Client: The target is a transcriptional regulator from Pseudomonadota: MAKSTINQAVRIFYDKAVLPDGGIVEMVIWQVPEPVPPTTHGLKYRLFYGKDGERIVGYDNERGKGDHRHFKSRETAYRFVSSEKLVADFLADVDKARGDA

The starting nanobody, numbered sequentially along its chain, is: EVQLLESGGGEVQPGGSLRLSCAASGFTISNRWMSWYRQAPGKQREWVSVIFGEGFTDYAESVKGRFTISRDNAKNTLYLQMSSLRAEDTAVYYCTSGGFYNGGYFGLNAYWGQGTLVTVKP

Consultant: All structures and binding changes here are computed predictions, unconfirmed by measurement.

Client: Should I expect W33L with Y101Q to boost binding?

Consultant: No, expect a decline. In the parent, CDR1's Trp33 lies against target Phe13, Ser83, Glu84 and Val87 and hydrogen-bonds to Glu84, while CDR3's Tyr101 meets target Leu19 and Pro20. The variant cannot be placed reliably, but removing both rings probably sacrifices packing.

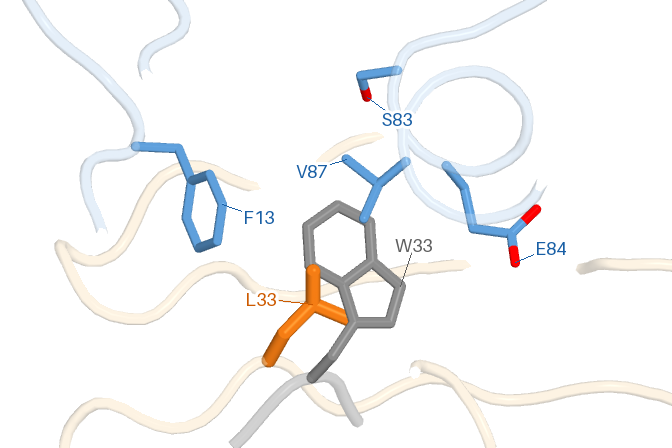
W33L, with the old side chain gray, the new one orange, and target Phe13, Ser83, Glu84 and Val87 blue. Throughout, dashed lines are the polar contacts of just the one model drawn; the discussion ignores those that don't recur across predictions.

Client: Would the G104K, G107L variant bind less well than the parent?

Consultant: No, it is predicted to bind far better, and becomes the parent. Neither new side chain makes firm contact, so the swaps may reshape CDR3. Binder Tyr105 replaces Tyr101 against target Leu19, and binder Phe106 moves from target Val25 to Phe13.

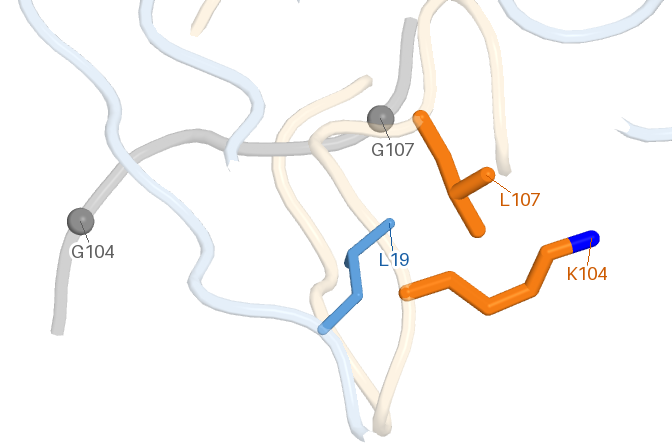
G104K and G107L near target Leu19, with the old binder laid onto the new pose.

Client: Is binding worse or better with D58L and K104R?

Consultant: Far worse, by prediction, with no dependable pose. CDR2's Asp58 hydrogen-bonds to the backbone and side chain of target Ser83, which leucine cannot do. That seems likelier to matter than exchanging positive residues at binder position 104, though neither swap is isolated.

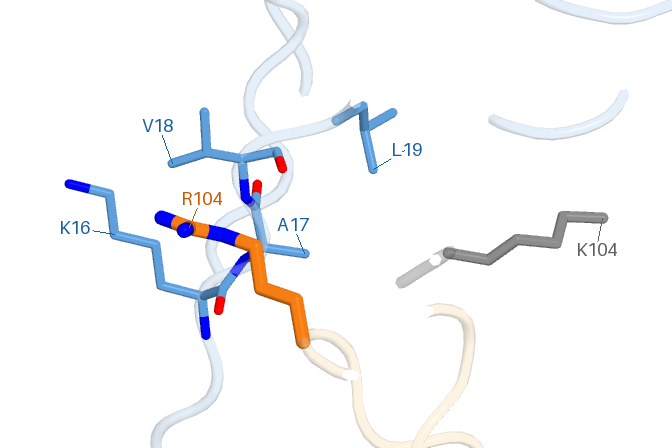
K104R on the parent's pose, beside target Lys16, Ala17, Val18 and Leu19.

Client: After D58L, F106V and A110D, does the nanobody bind more or less avidly?

Consultant: Much less avidly, the predictions suggest, and its placement is uncertain. Besides removing Asp58, this shrinks binder Phe106, which rests on target Phe13, Met27 and Val87, and adds charge where binder Ala110 has no stable contact. Any of these could contribute.

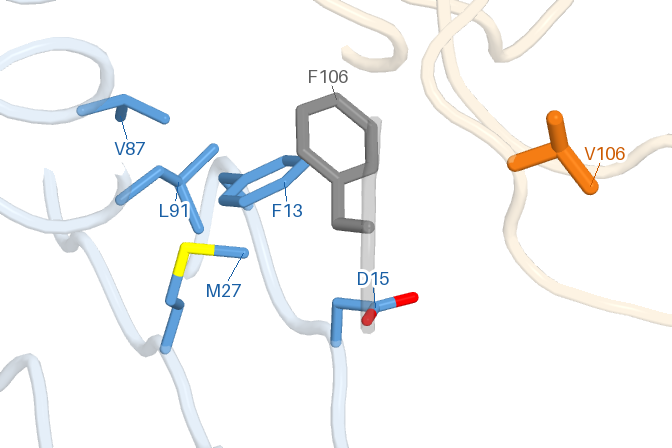
F106V on the parent's pose, among target Phe13, Met27 and Val87.

Client: Should I expect F100R, K104G and F106L to boost binding?

Consultant: Yes, a boost is predicted, and all three carry forward. Binder Arg100 forms a salt bridge with target Asp15, where phenylalanine had no lasting contact. Binder Leu106 meets hydrophobic target Met27 and Leu91, while the restored Gly104 only grazes the surface, as lysine did. The charge pairing plausibly helps, but credit belongs to the set.

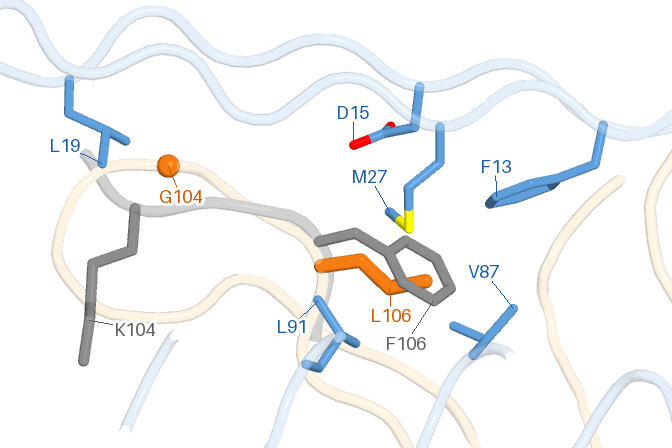
F106L and K104G with target Phe13, Leu19, Met27 and Leu91.

Client: Would the G53P, L106T, N109R variant bind less well?

Consultant: Yes, far less well in the prediction, with no trustworthy pose. Threonine puts a polar group where binder Leu106 meets hydrophobic side chains. Proline might strain CDR2 near target Ile12, and arginine might crowd target Glu84.

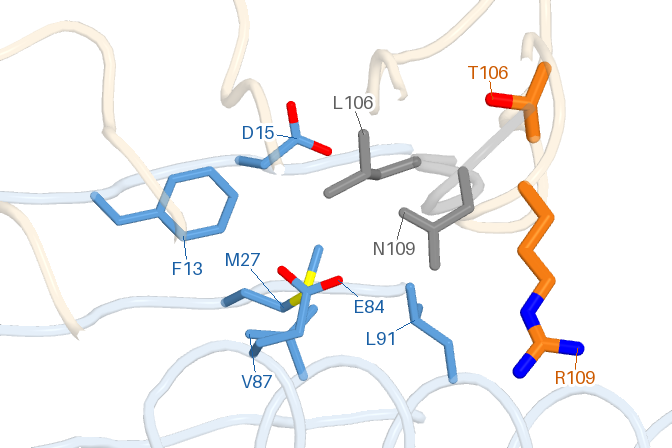
L106T and N109R on the parent's pose, with target Met27, Glu84 and Leu91.

Client: Is binding worse or better with E54S?

Consultant: Better, as modelled, making this the parent. Binder Glu54 has no steady partner, whereas serine sits against target Ile12 and hydrogen-bonds to its backbone. A short polar side chain apparently suits this strand. Binder Trp33 also gains packing against target Glu84.

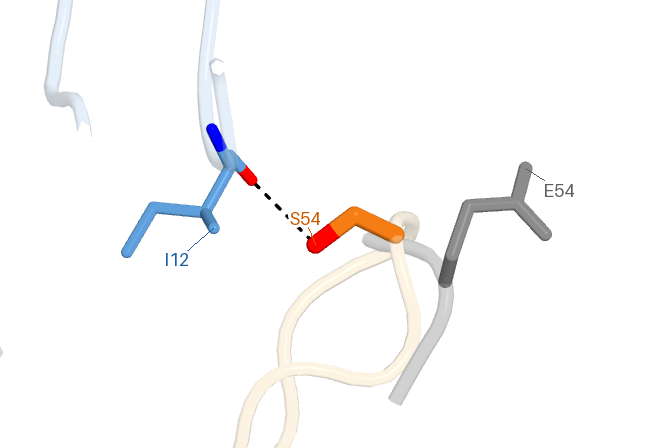
E54S beside target Ile12.

Client: After R100I and G104R, does it bind more or less avidly?

Consultant: Much less avidly, by prediction. Isoleucine cannot keep the salt bridge to target Asp15, and arginine may be too bulky where binder Gly104 brushes target Ala17. Without a reliable structure, both explanations are tentative.

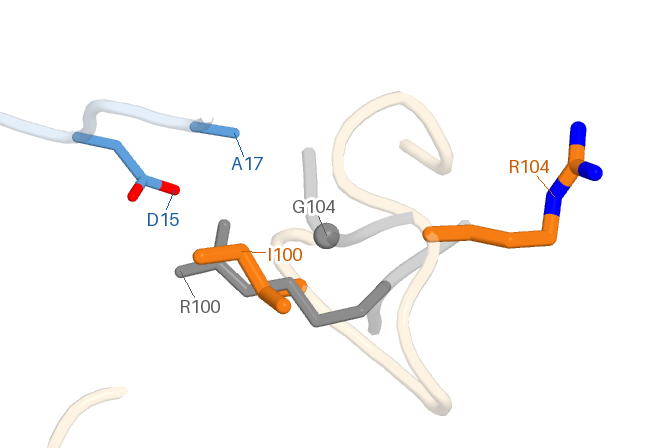
R100I and G104R with target Asp15 and Ala17.

Client: Should I expect W33F to boost binding?

Consultant: No, expect a decline. Phenylalanine still touches target Glu84 but lacks tryptophan's ring NH for the hydrogen bond, and loses target Phe13, Ser83 and Val87. Binder Ser35 also loses its bond to Glu84. An aromatic ring alone seems insufficient.

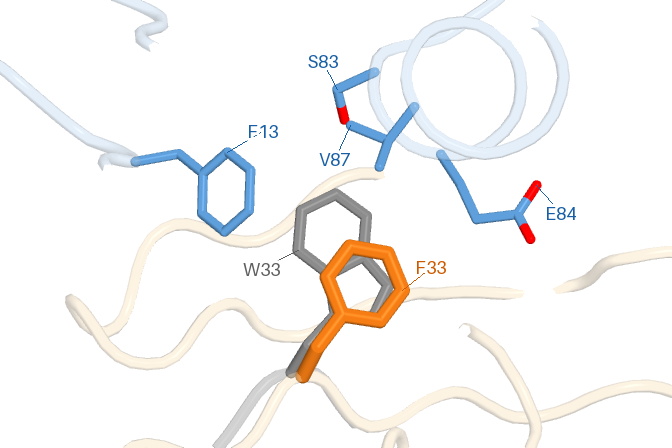
W33F with target Phe13, Ser83, Glu84 and Val87.

Client: Would the D58Q, R100H, Y105I variant bind less well?

Consultant: Yes, a large drop is predicted, with no convincing pose. Three anchors change together: binder Asp58 on target Ser83, binder Arg100 on target Asp15, and binder Tyr105. That tyrosine spans target Leu19, Val25, Leu91, Val94 and Arg98 and hydrogen-bonds to Asp95, a reach isoleucine probably cannot match.

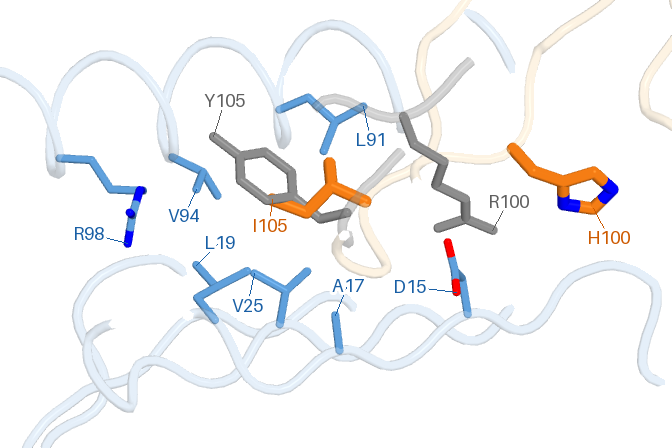
Y105I and R100H with target Asp15, Leu19, Val25, Leu91, Val94 and Arg98.

Client: Is binding worse or better with L108R?

Consultant: Worse, as computed. Arginine keeps leucine's contacts with target Val87 and Ala88, adding Leu91 and a salt bridge to Glu84. However, binder Trp33 loses target Ser83, and binder Tyr105 loses target Arg98. The contacts don't clearly explain the decline; placing charge against a hydrophobic helix face may be costly.

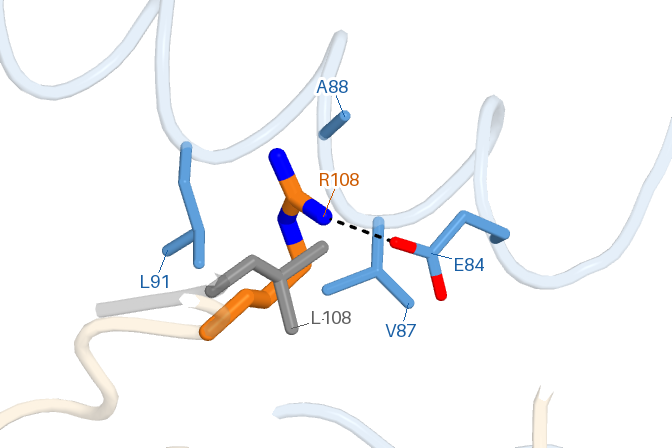
L108R with target Glu84, Val87, Ala88 and Leu91.

Client: After W33E, does it bind more or less avidly?

Consultant: Far less avidly, the predictions say, and no pose is credible. Glutamate removes the broad ring and would put negative charge beside target Glu84, probably repelling it.

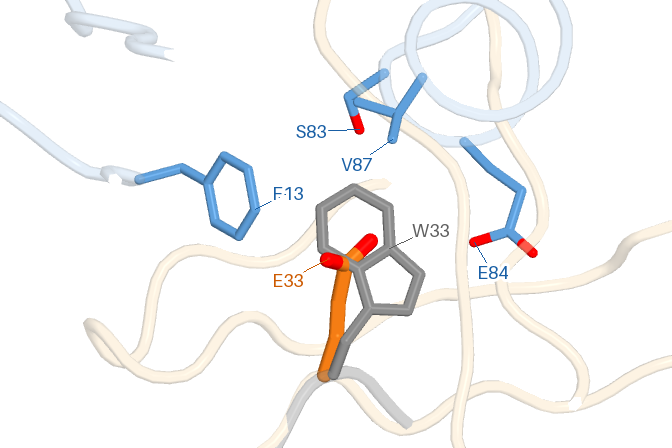
W33E on the parent's pose, with target Phe13, Ser83, Glu84 and Val87.

Client: Should I expect S54I to boost binding?

Consultant: No, expect a decline. Isoleucine still touches target Ile12 but loses the backbone hydrogen bond, suggesting that serine's hydroxyl matters. Binder Leu106 also loses contact with target Phe13.

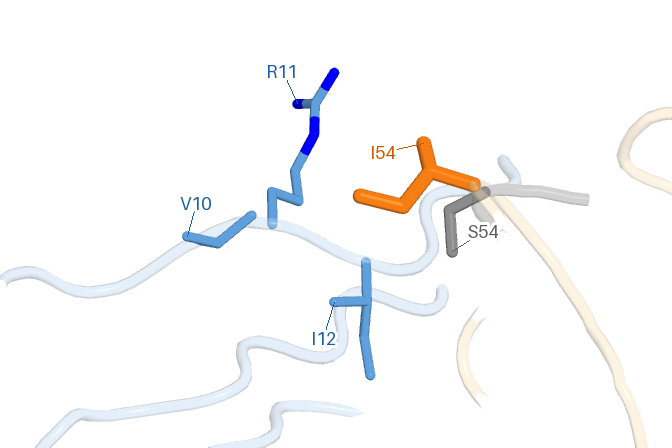
S54I beside target Val10, Arg11 and Ile12.

Client: Would the W33F, S54G, Y105F variant bind less well?

Consultant: Yes, far less well, as modelled. The swaps remove hydrogen bonds to target Glu84, Ile12 and Asp95 respectively, and each reduces packing. The drop exceeds that of W33F alone, so one or both of the others probably contribute.

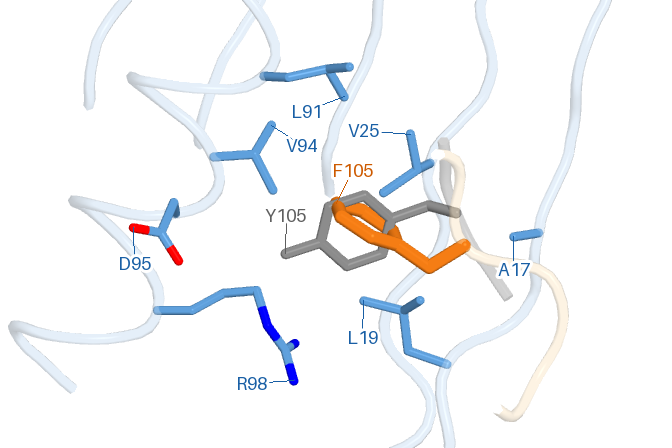
Y105F with target Leu19, Val25, Leu91, Val94, Asp95 and Arg98.

Client: Is binding worse or better with R100H alone?

Consultant: Neither; predicted binding is about the same, and the parent stays. Histidine trades the salt bridge for a hydrogen bond and packing with target Asp15, apparently an adequate substitute despite some lost CDR3 contacts. This suggests the earlier drop with D58Q and Y105I owes more to those swaps.

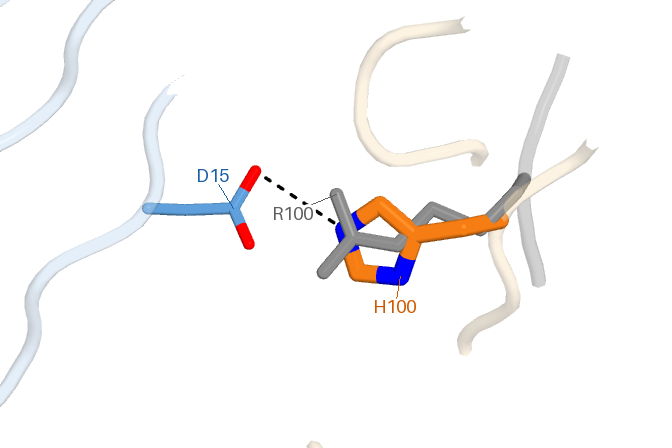
R100H beside target Asp15.

Client: After F56I, does it bind more or less avidly?

Consultant: Much less avidly, by prediction. CDR2's Phe56 reaches target Ile12, Gln31 and Leu43, while isoleucine keeps only Ile12. Binder Trp33, Tyr105 and Leu106 also lose contacts, so the ring may help seat the whole nanobody.

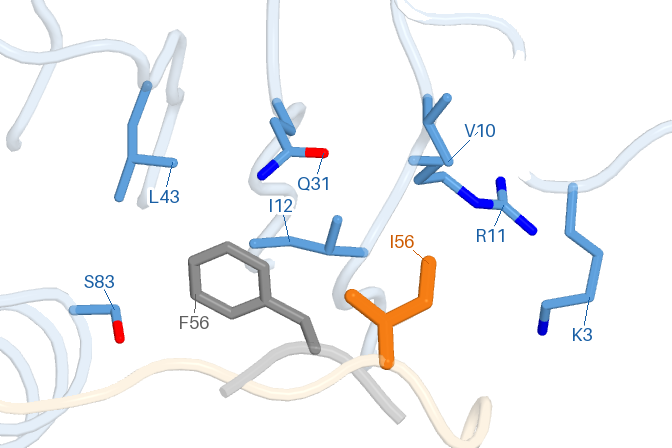
F56I with target Ile12, Gln31 and Leu43.

Client: Which design ranks best overall?

Consultant: The one carrying E54S, F100R, F106L and G107L, with a confidently modelled interface and far better predicted binding than the start: EVQLLESGGGEVQPGGSLRLSCAASGFTISNRWMSWYRQAPGKQREWVSVIFGSGFTDYAESVKGRFTISRDNAKNTLYLQMSSLRAEDTAVYYCTSGGRYNGGYLLLNAYWGQGTLVTVKP

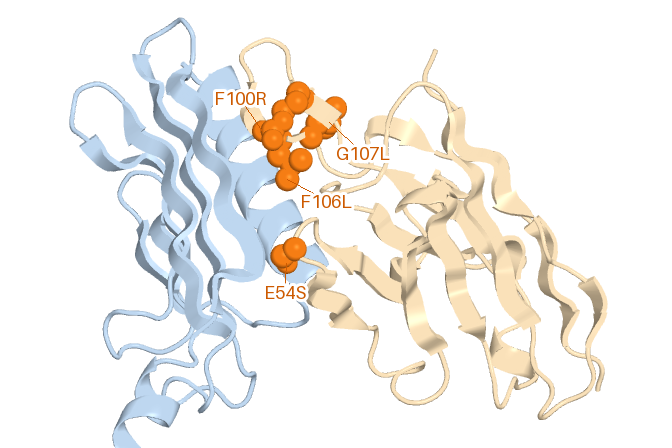
The final complex, with the target pale blue, the binder pale orange and side chains differing from the start as orange spheres.

Client: What does this target want from a binder?

Consultant: The predictions favor large aromatics on the binder: Trp33 over target Phe13 and the helix bearing Glu84, Phe56 against the strands, and Tyr105 across a hydrophobic patch with a bond to target Asp95. They also favor binder leucines at 106 and 108 against nonpolar surfaces. Binder Leu107 may help indirectly, though its effect is never isolated.

For polar contacts, they favor binder Ser54 at the backbone of target Ile12, arginine or histidine at 100 facing target Asp15, and probably binder Asp58 at target Ser83. Binder Ser35, Tyr37 and Asn109 add modelled hydrogen bonds to target Glu84.

They argue against shrinking those aromatics, removing hydrogen-bonding groups, or putting glutamate at binder position 33 or arginine at 108, even though that arginine offers a salt bridge.